Minibinder designs against competence protein TfoX

The target is the bacterial competence protein TfoX.

Target sequence: MPSSESVLEYLKDQLSEVPDVRFRPMMGEYLLYVRGKLIGGLYDDMLLLKPTAGARSLLPDAPMEKPYGSSSGEGGRGGPEMLFVEDTDDRELLASVVLATADALPEPGKKPRNRKNIPQSNDLENPS

Starting binder: NRKKEELLRLMREMIEKYPEYREYIERFRREMLEMLEDAEEFDEYMEDFFFDDMMEEFEIYLGKMEKEIAKRRKKKQ

All structures and binding changes here come from computational prediction, not measurement.

Design 1. Against the target, the F28Q/M35W variant is predicted to perform far worse than the starting binder, which remains the incumbent. In binder helix 2, Phe28 lies against target Met26 and Met27, and Met35 against target Arg24, Met26, Leu31 and Tyr33. The variant has no reliable pose. Polar glutamine may suit the methionines poorly, or tryptophan may be too bulky.

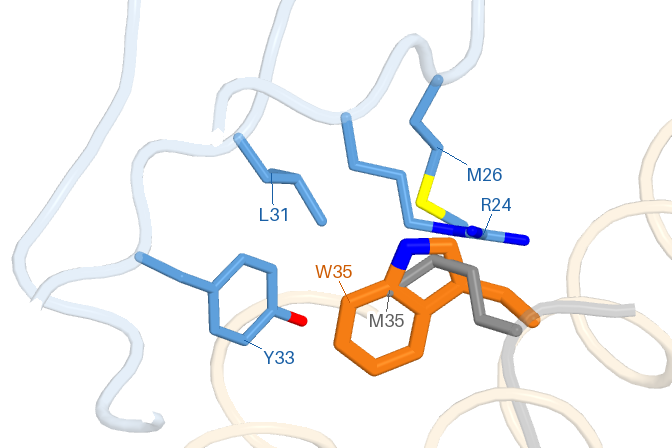
M35W (old side chain gray, new orange), laid onto the earlier pose, with target Arg24, Met26, Leu31 and Tyr33 in blue. Dashes in these pictures mark polar contacts in a single prediction; some don't hold up in repeat predictions, and the text doesn't count them.

Design 2. If Y61F and E66A are introduced into helix 3, predicted binding weakens sharply. Binder Tyr61 hydrogen-bonds to the target's Met26 backbone and contacts its Met27, Glu29 and Tyr68, while binder Glu66 only grazes target Arg77. Phenylalanine lacks the hydroxyl and alanine the charge, but without a dependable pose the cause stays unclear.

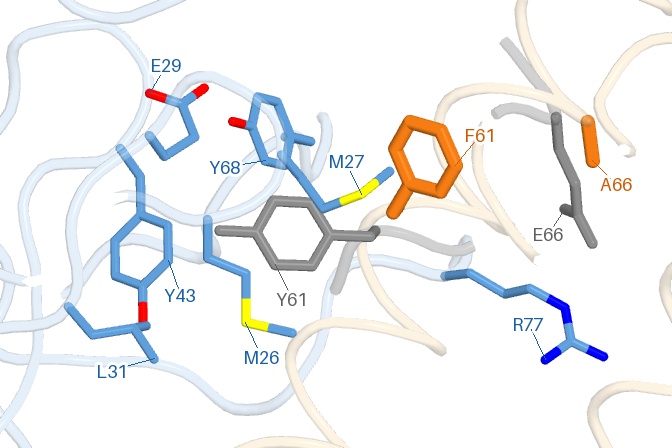
Y61F and E66A, laid onto the earlier pose, near target Met26, Met27, Tyr68 and Arg77.

Design 3. The D38E/F49K mutant is expected to bind more avidly and becomes the incumbent. In binder helix 2, the longer Glu38 preserves the salt bridge to target Arg24. In helix 3, Lys49 gives up phenylalanine's contact with target Pro106 and sits near the like-charged target Lys50. Binder Glu57 also stops packing against target Tyr43. These contacts do not explain the gain.

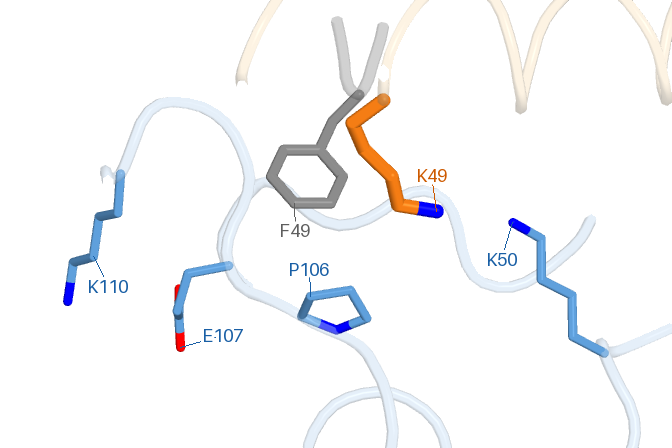
F49K with target Lys50, Pro106, Glu107 and Lys110.

Design 4. The F28N/D53E variant is predicted to perform far worse than the incumbent, and no pose is trustworthy. Asparagine removes the binder ring that covers target Met26 and Met27. Binder Asp53, in helix 3, touches target Leu38 and pairs with target Lys50; glutamate keeps the charge but extends it. Lost hydrophobic cover or altered reach could be responsible.

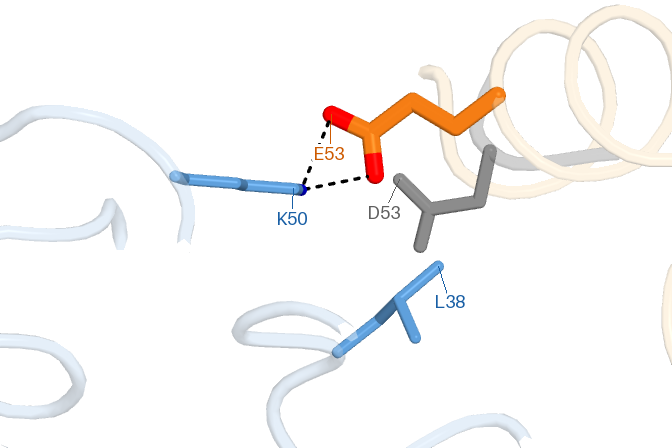
D53E with target Leu38 and Lys50.

Design 5. With E59P and E68D in helix 3, predicted binding stays about the same, so the incumbent stands. Proline removes binder Glu59's salt bridge to target Arg77, and position 68 still just brushes target Met1. Binder Tyr24 and Met65 gain contact with target Met27, while binder Lys64 trades its hydrogen bond to that residue's backbone for packing against target Glu29. The bridge may be dispensable, or its loss offset.

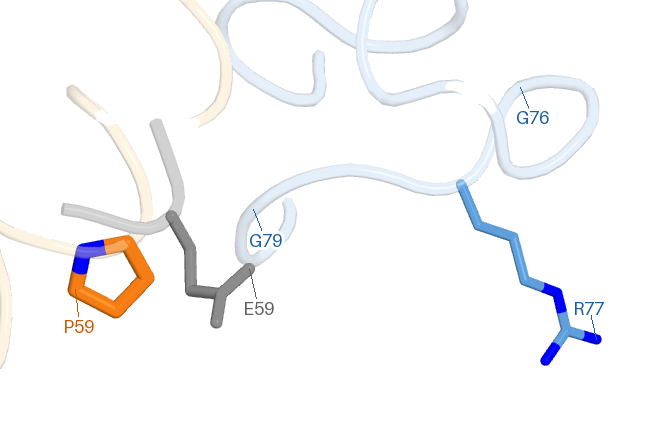
E59P with target Gly76, Arg77 and Gly79.

Design 6. The E59D/E68N mutant is expected to bind less avidly than the incumbent. Binder Asp59 loses the bridge to target Arg77 and only skims target Gly78 and Gly79, while binder Asn68 leaves target Met1. Since design 5 tolerates losing that bridge, the cost may lie in packing lost elsewhere: binder Tyr61 against target Met26, and binder Lys67 against target Tyr68.

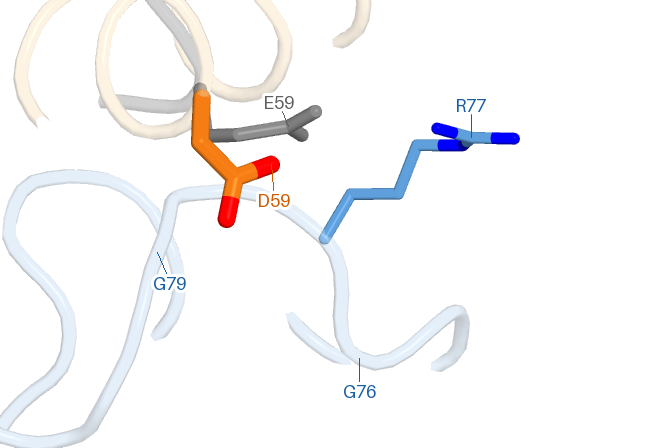
E59D with target Gly76, Arg77 and Gly79.

Design 7. The Y24I/E44H/D53E variant is predicted to perform far worse than the incumbent and has no credible pose. Binder Tyr24, in helix 2, only brushes target Met27, and binder Glu44, in helix 3, has no stable partner. Suspicion falls on disturbing binder Asp53's bridge to target Lys50, as in design 4, though neither design isolates D53E.

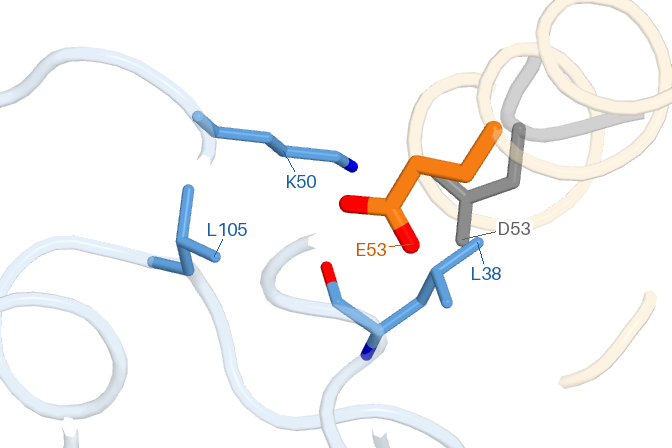
D53E, laid onto the earlier pose, with target Leu38, Lys50 and Leu105.

Design 8. If Y18R, Y45N and Y61F are introduced, predicted binding improves, giving a new incumbent. Binder loop position 18, previously free, now grazes target Glu74. In helix 3, binder position 45 moves from target Lys110 to Gly109. Binder Phe61 loses the hydrogen bond to the target's Met26 backbone but retains contact with its Met26, Met27, Glu29 and Tyr43. Despite design 2, the hydroxyl appears unnecessary in this background. No single mutation can be credited.

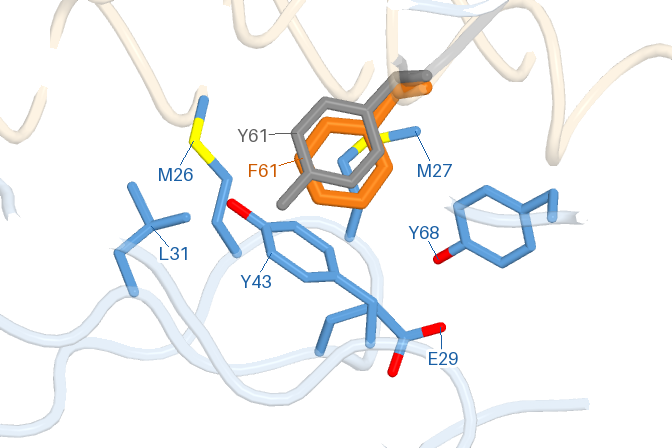
Y61F with target Met26, Met27, Glu29 and Tyr43.

Design 9. The F28Y/E57W mutant is expected to bind far less avidly than the incumbent. Binder Tyr28 still covers target Met26 and Met27. In helix 3, binder Trp57 retains target Leu31 and Leu38 and reaches target Gly40, Gly41 and Met82, but loses glutamate's hydrogen bond to target Tyr43. Binder Met35 and Met54 leave target Met26, and binder Ile60 leaves target Tyr68, suggesting that the large indole displaces neighboring contacts.

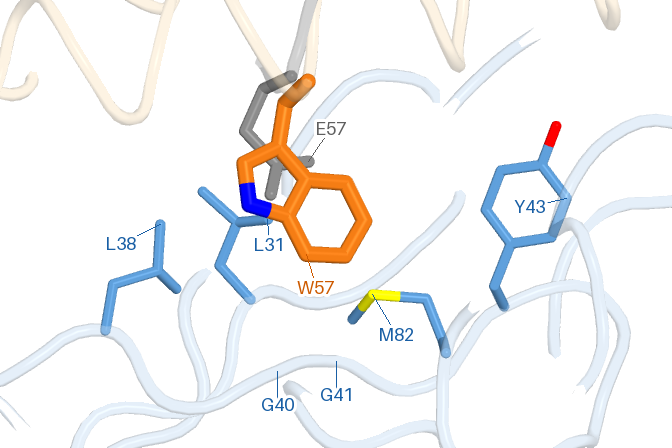
E57W with target Leu31, Leu38, Tyr43 and Met82.

Design 10. The E57L/K67R variant is predicted to perform better and replaces the incumbent. Binder Leu57 forgoes the hydrogen bond to target Tyr43 but stays against target Leu31 and Leu38, which plausibly prefer hydrocarbon to a carboxylate. Later in helix 3, Arg67 exchanges a hydrogen bond to the target's Tyr68 backbone for a salt bridge to target Asp44, still resting against Tyr68. Binder Phe61 gains target Leu31, while binder Met54 loses target Met26. Either mutation could supply the gain.

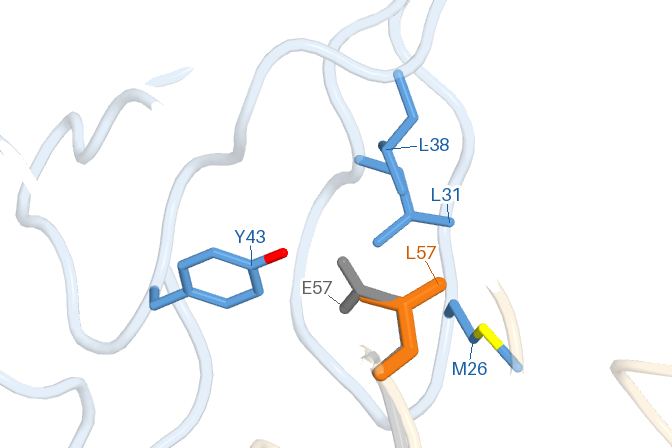
E57L, with the old binder laid onto the new pose, near target Met26, Leu31, Leu38 and Tyr43.

Design 11. With M46Q, E59D and K76Q in helix 3, predicted binding stays about the same, and none is kept. Binder position 46 goes from grazing target Pro108 and Gly109 to resting against Gly109. Binder Asp59 turns faint contact with target Gly78 and Gly79 into backbone-to-backbone hydrogen bonding, and binder position 76 stays free. Contacts with these possibly flexible loops seem to add little.

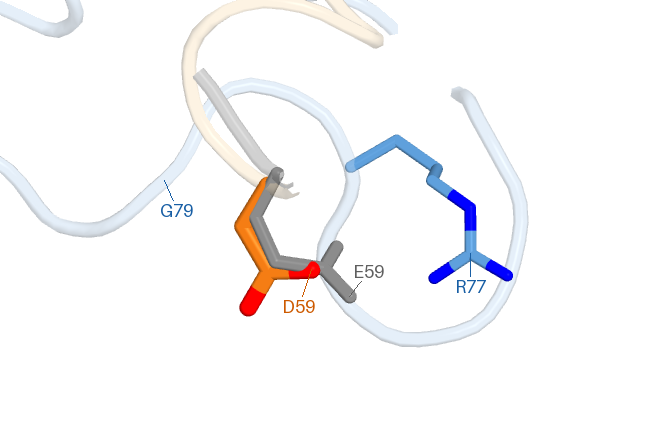
E59D with target Arg77 and Gly79.

Design 12. The R27V/F28I/K64Y mutant is expected to bind less avidly than the incumbent. In binder helix 2, both new residues still touch target Met27, but Ile28 loses target Met26. In helix 3, Tyr64 contacts target Met27 and Tyr68 but lacks lysine's salt bridge to target Glu29 and hydrogen bond to the Met27 backbone. The pose shifts, and binder Glu31 also loses its bond to that backbone. These losses probably outweigh a new bridge from binder Glu34 to target Arg24.

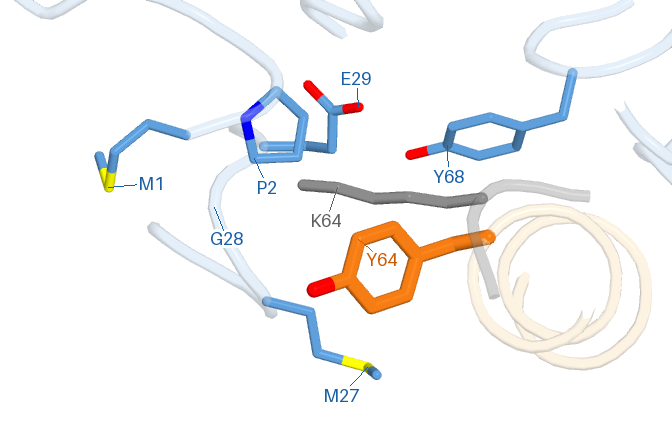
K64Y with target Met27, Glu29 and Tyr68.

Design 13. The D53Y/K64E/R67M variant is predicted to perform far worse than the incumbent. The three binder positions lose their salt bridges to target Lys50, Glu29 and Asp44, respectively, and binder Glu64 now sits near the like-charged Glu29. Packing against target Leu38 and Tyr68 survives, but the pose moves. Lost charge complementarity is the likely cause.

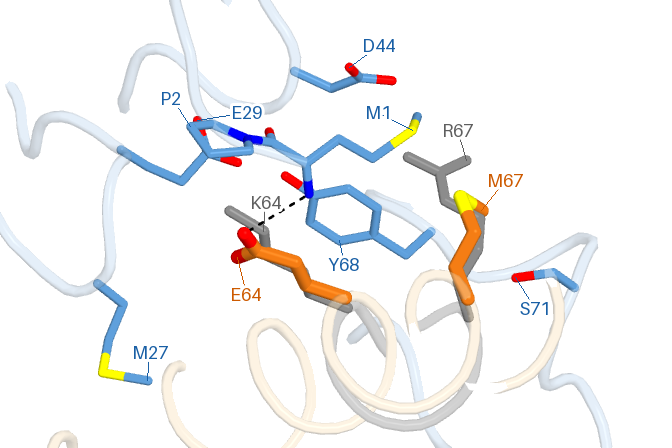
K64E and R67M with target Glu29, Asp44 and Tyr68.

Design 14. If E44R and K71F are introduced into helix 3, predicted binding stays about the same, and the incumbent holds. Reversing the charge at binder position 44 removes the incumbent's salt bridge to target Arg113, and binder Phe71 loses lysine's faint contact with target Met1. Both contacts seem expendable.

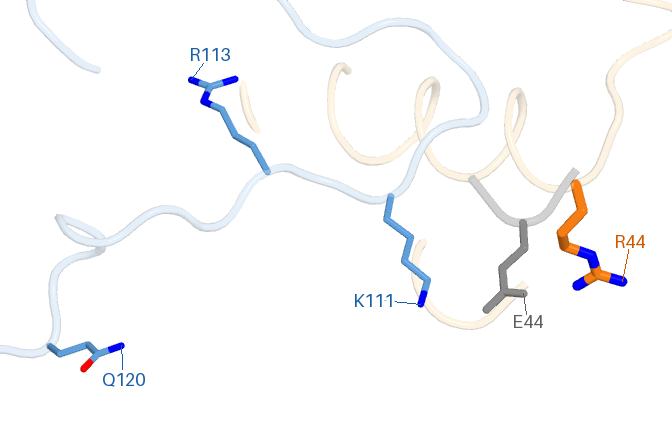
E44R with target Lys111, Arg113 and Gln120.

Design 15. The M46Q/K49L mutant is expected to bind about as avidly as the incumbent and is not adopted. Binder Gln46 settles against target Pro108. Binder Leu49 removes the like-charge pairing with target Lys50 and contacts target Pro106 and Pro108. This favorable-looking chemistry may be offset as binder Asn45 loses target Gly109 and binder Phe61 loses target Leu31.

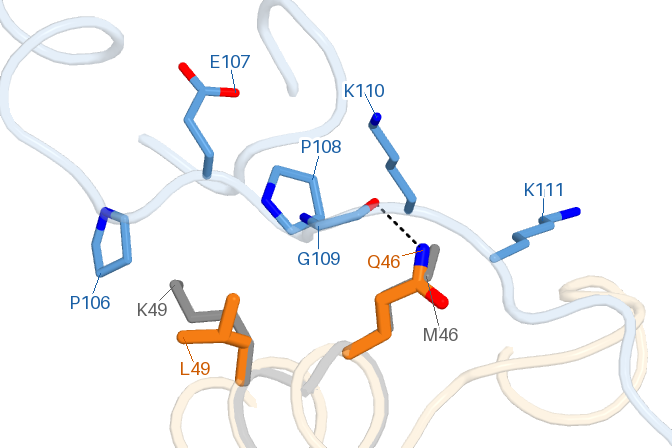
M46Q and K49L, with the old binder laid onto the new pose, near target Pro106, Pro108 and Gly109.

Design 16. The D53S/L57V variant is predicted to perform worse than the incumbent. Binder Ser53 loses the bridge to target Lys50 and only grazes target Leu38. Binder Val57 keeps target Leu31 but no longer reaches Leu38, and binder Phe61 loses Leu31. The smaller side chains probably underfill this patch, and the missing charge may add to the cost.

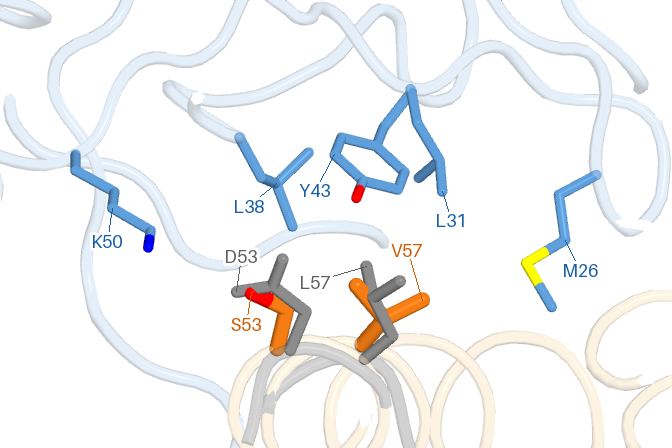
D53S and L57V with target Leu31, Leu38 and Lys50.

Design 17. With R18K, L57F and L62M, predicted binding weakens. Binder position 18 stays free, and binder Met62, in helix 3, only brushes target Arg77. Binder Phe57 leaves target Leu38 and spreads across target Met26, Met27, Glu29, Leu31 and Tyr43. The pose shifts: binder Asp53 gains target Tyr33, but binder Phe61 loses target Met26 and binder Glu38 loses target Arg24. As in design 9, a ring at 57 may crowd its neighbors.

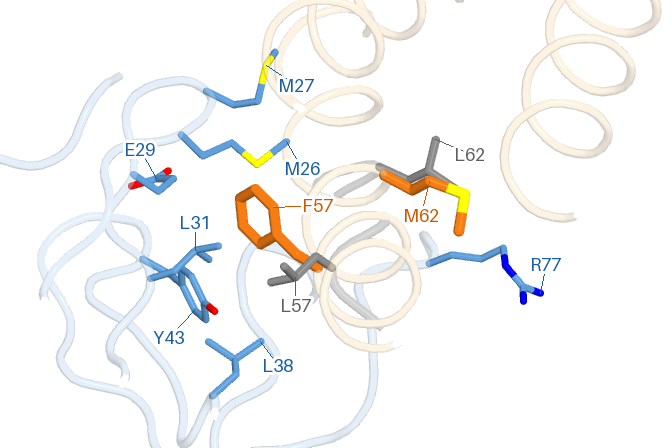
L57F and L62M with target Met26, Leu31, Leu38, Tyr43 and Arg77.

Design 18. The E44I/D48F/E56A mutant is expected to bind less avidly than the incumbent. In binder helix 3, Ile44 and Phe48 lose a salt bridge and a faint contact, respectively, with target Arg113. Binder Ala56 loses glutamate's bridge to target Lys50 and just skims target Pro80. Because design 14 tolerates losing the Arg113 bridge, the Lys50 bridge is the likelier cost, though it is not tested alone.

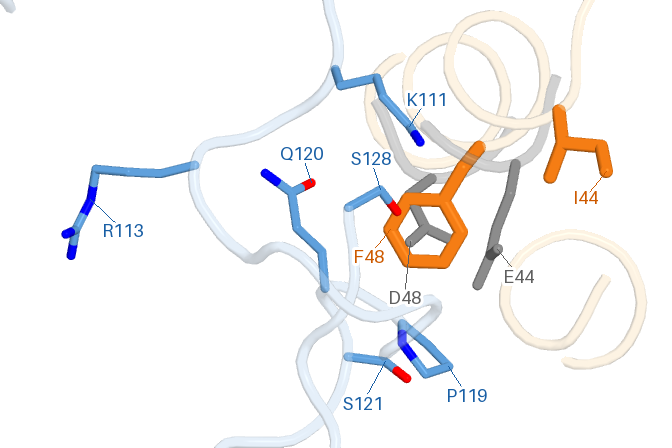
E44I and D48F with target Lys111, Arg113 and Gln120.

Design 19. The E47N/E59V variant is predicted to perform on par with the incumbent and is not kept. Binder position 47, in helix 3, has no stable partner either way, and binder Val59 grazes target Gly78 and Gly79 as glutamate does. Although the pose shifts, neither side chain appears to carry the interface.

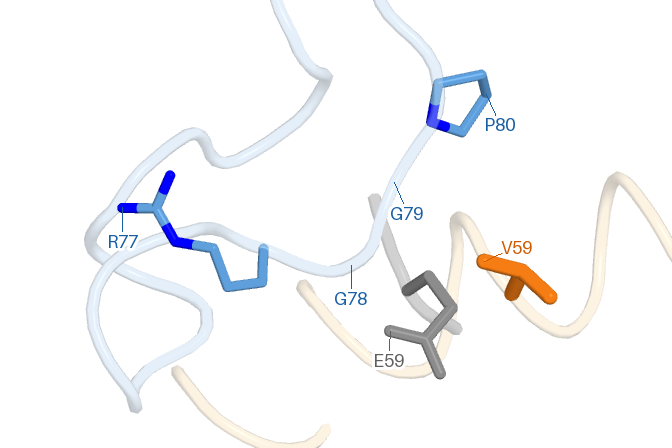
E59V with target Arg77, Gly78, Gly79 and Pro80.

Design 10 is the best overall, carrying Y18R, D38E, Y45N, F49K, E57L, Y61F and K67R. It has a confidently modelled interface and is predicted to bind far better than the starting binder.

Final binder: NRKKEELLRLMREMIEKRPEYREYIERFRREMLEMLEEAEEFDENMEDKFFDDMMELFEIFLGKMEREIAKRRKKKQ

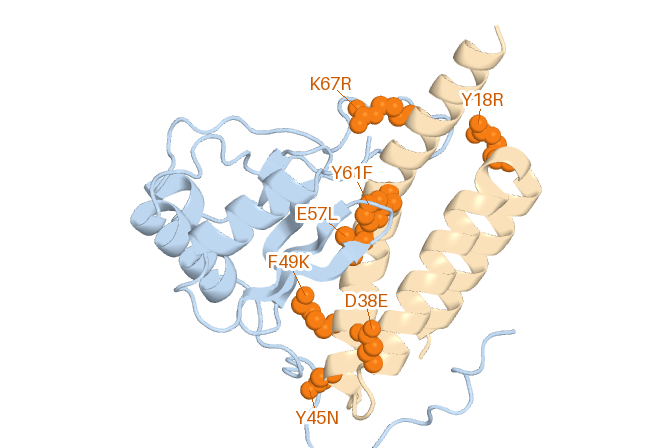
The final complex, with the target pale blue, the binder pale orange and side chains that differ from the start as orange spheres.

Although no mutation is tested alone, the predictions favor hydrophobic cover over target Met26, Met27, Leu31, Leu38, Tyr43 and Tyr68, supplied by binder Phe28, Met35, Leu57, Ile60 and Phe61. Size appears important at 57: leucine fits, while designs with valine, phenylalanine or tryptophan fare worse.

Around this core, they favor matched charges: binder Glu38 for target Arg24, binder Asp53 and Glu56 for target Lys50, binder Lys64 for target Glu29, and binder Arg67 for target Asp44. Binder Glu31 and Lys64 also hydrogen-bond to the target's Met27 backbone. Binder positions 44, 46, 49 and 59, facing target loops, seem more permissive.

The predictions argue against replacing binder Phe28 or Asp53, crowding or underfilling position 57, and removing the positive charge at 64. Extra contacts seem of little value when they displace the packing around target Met26.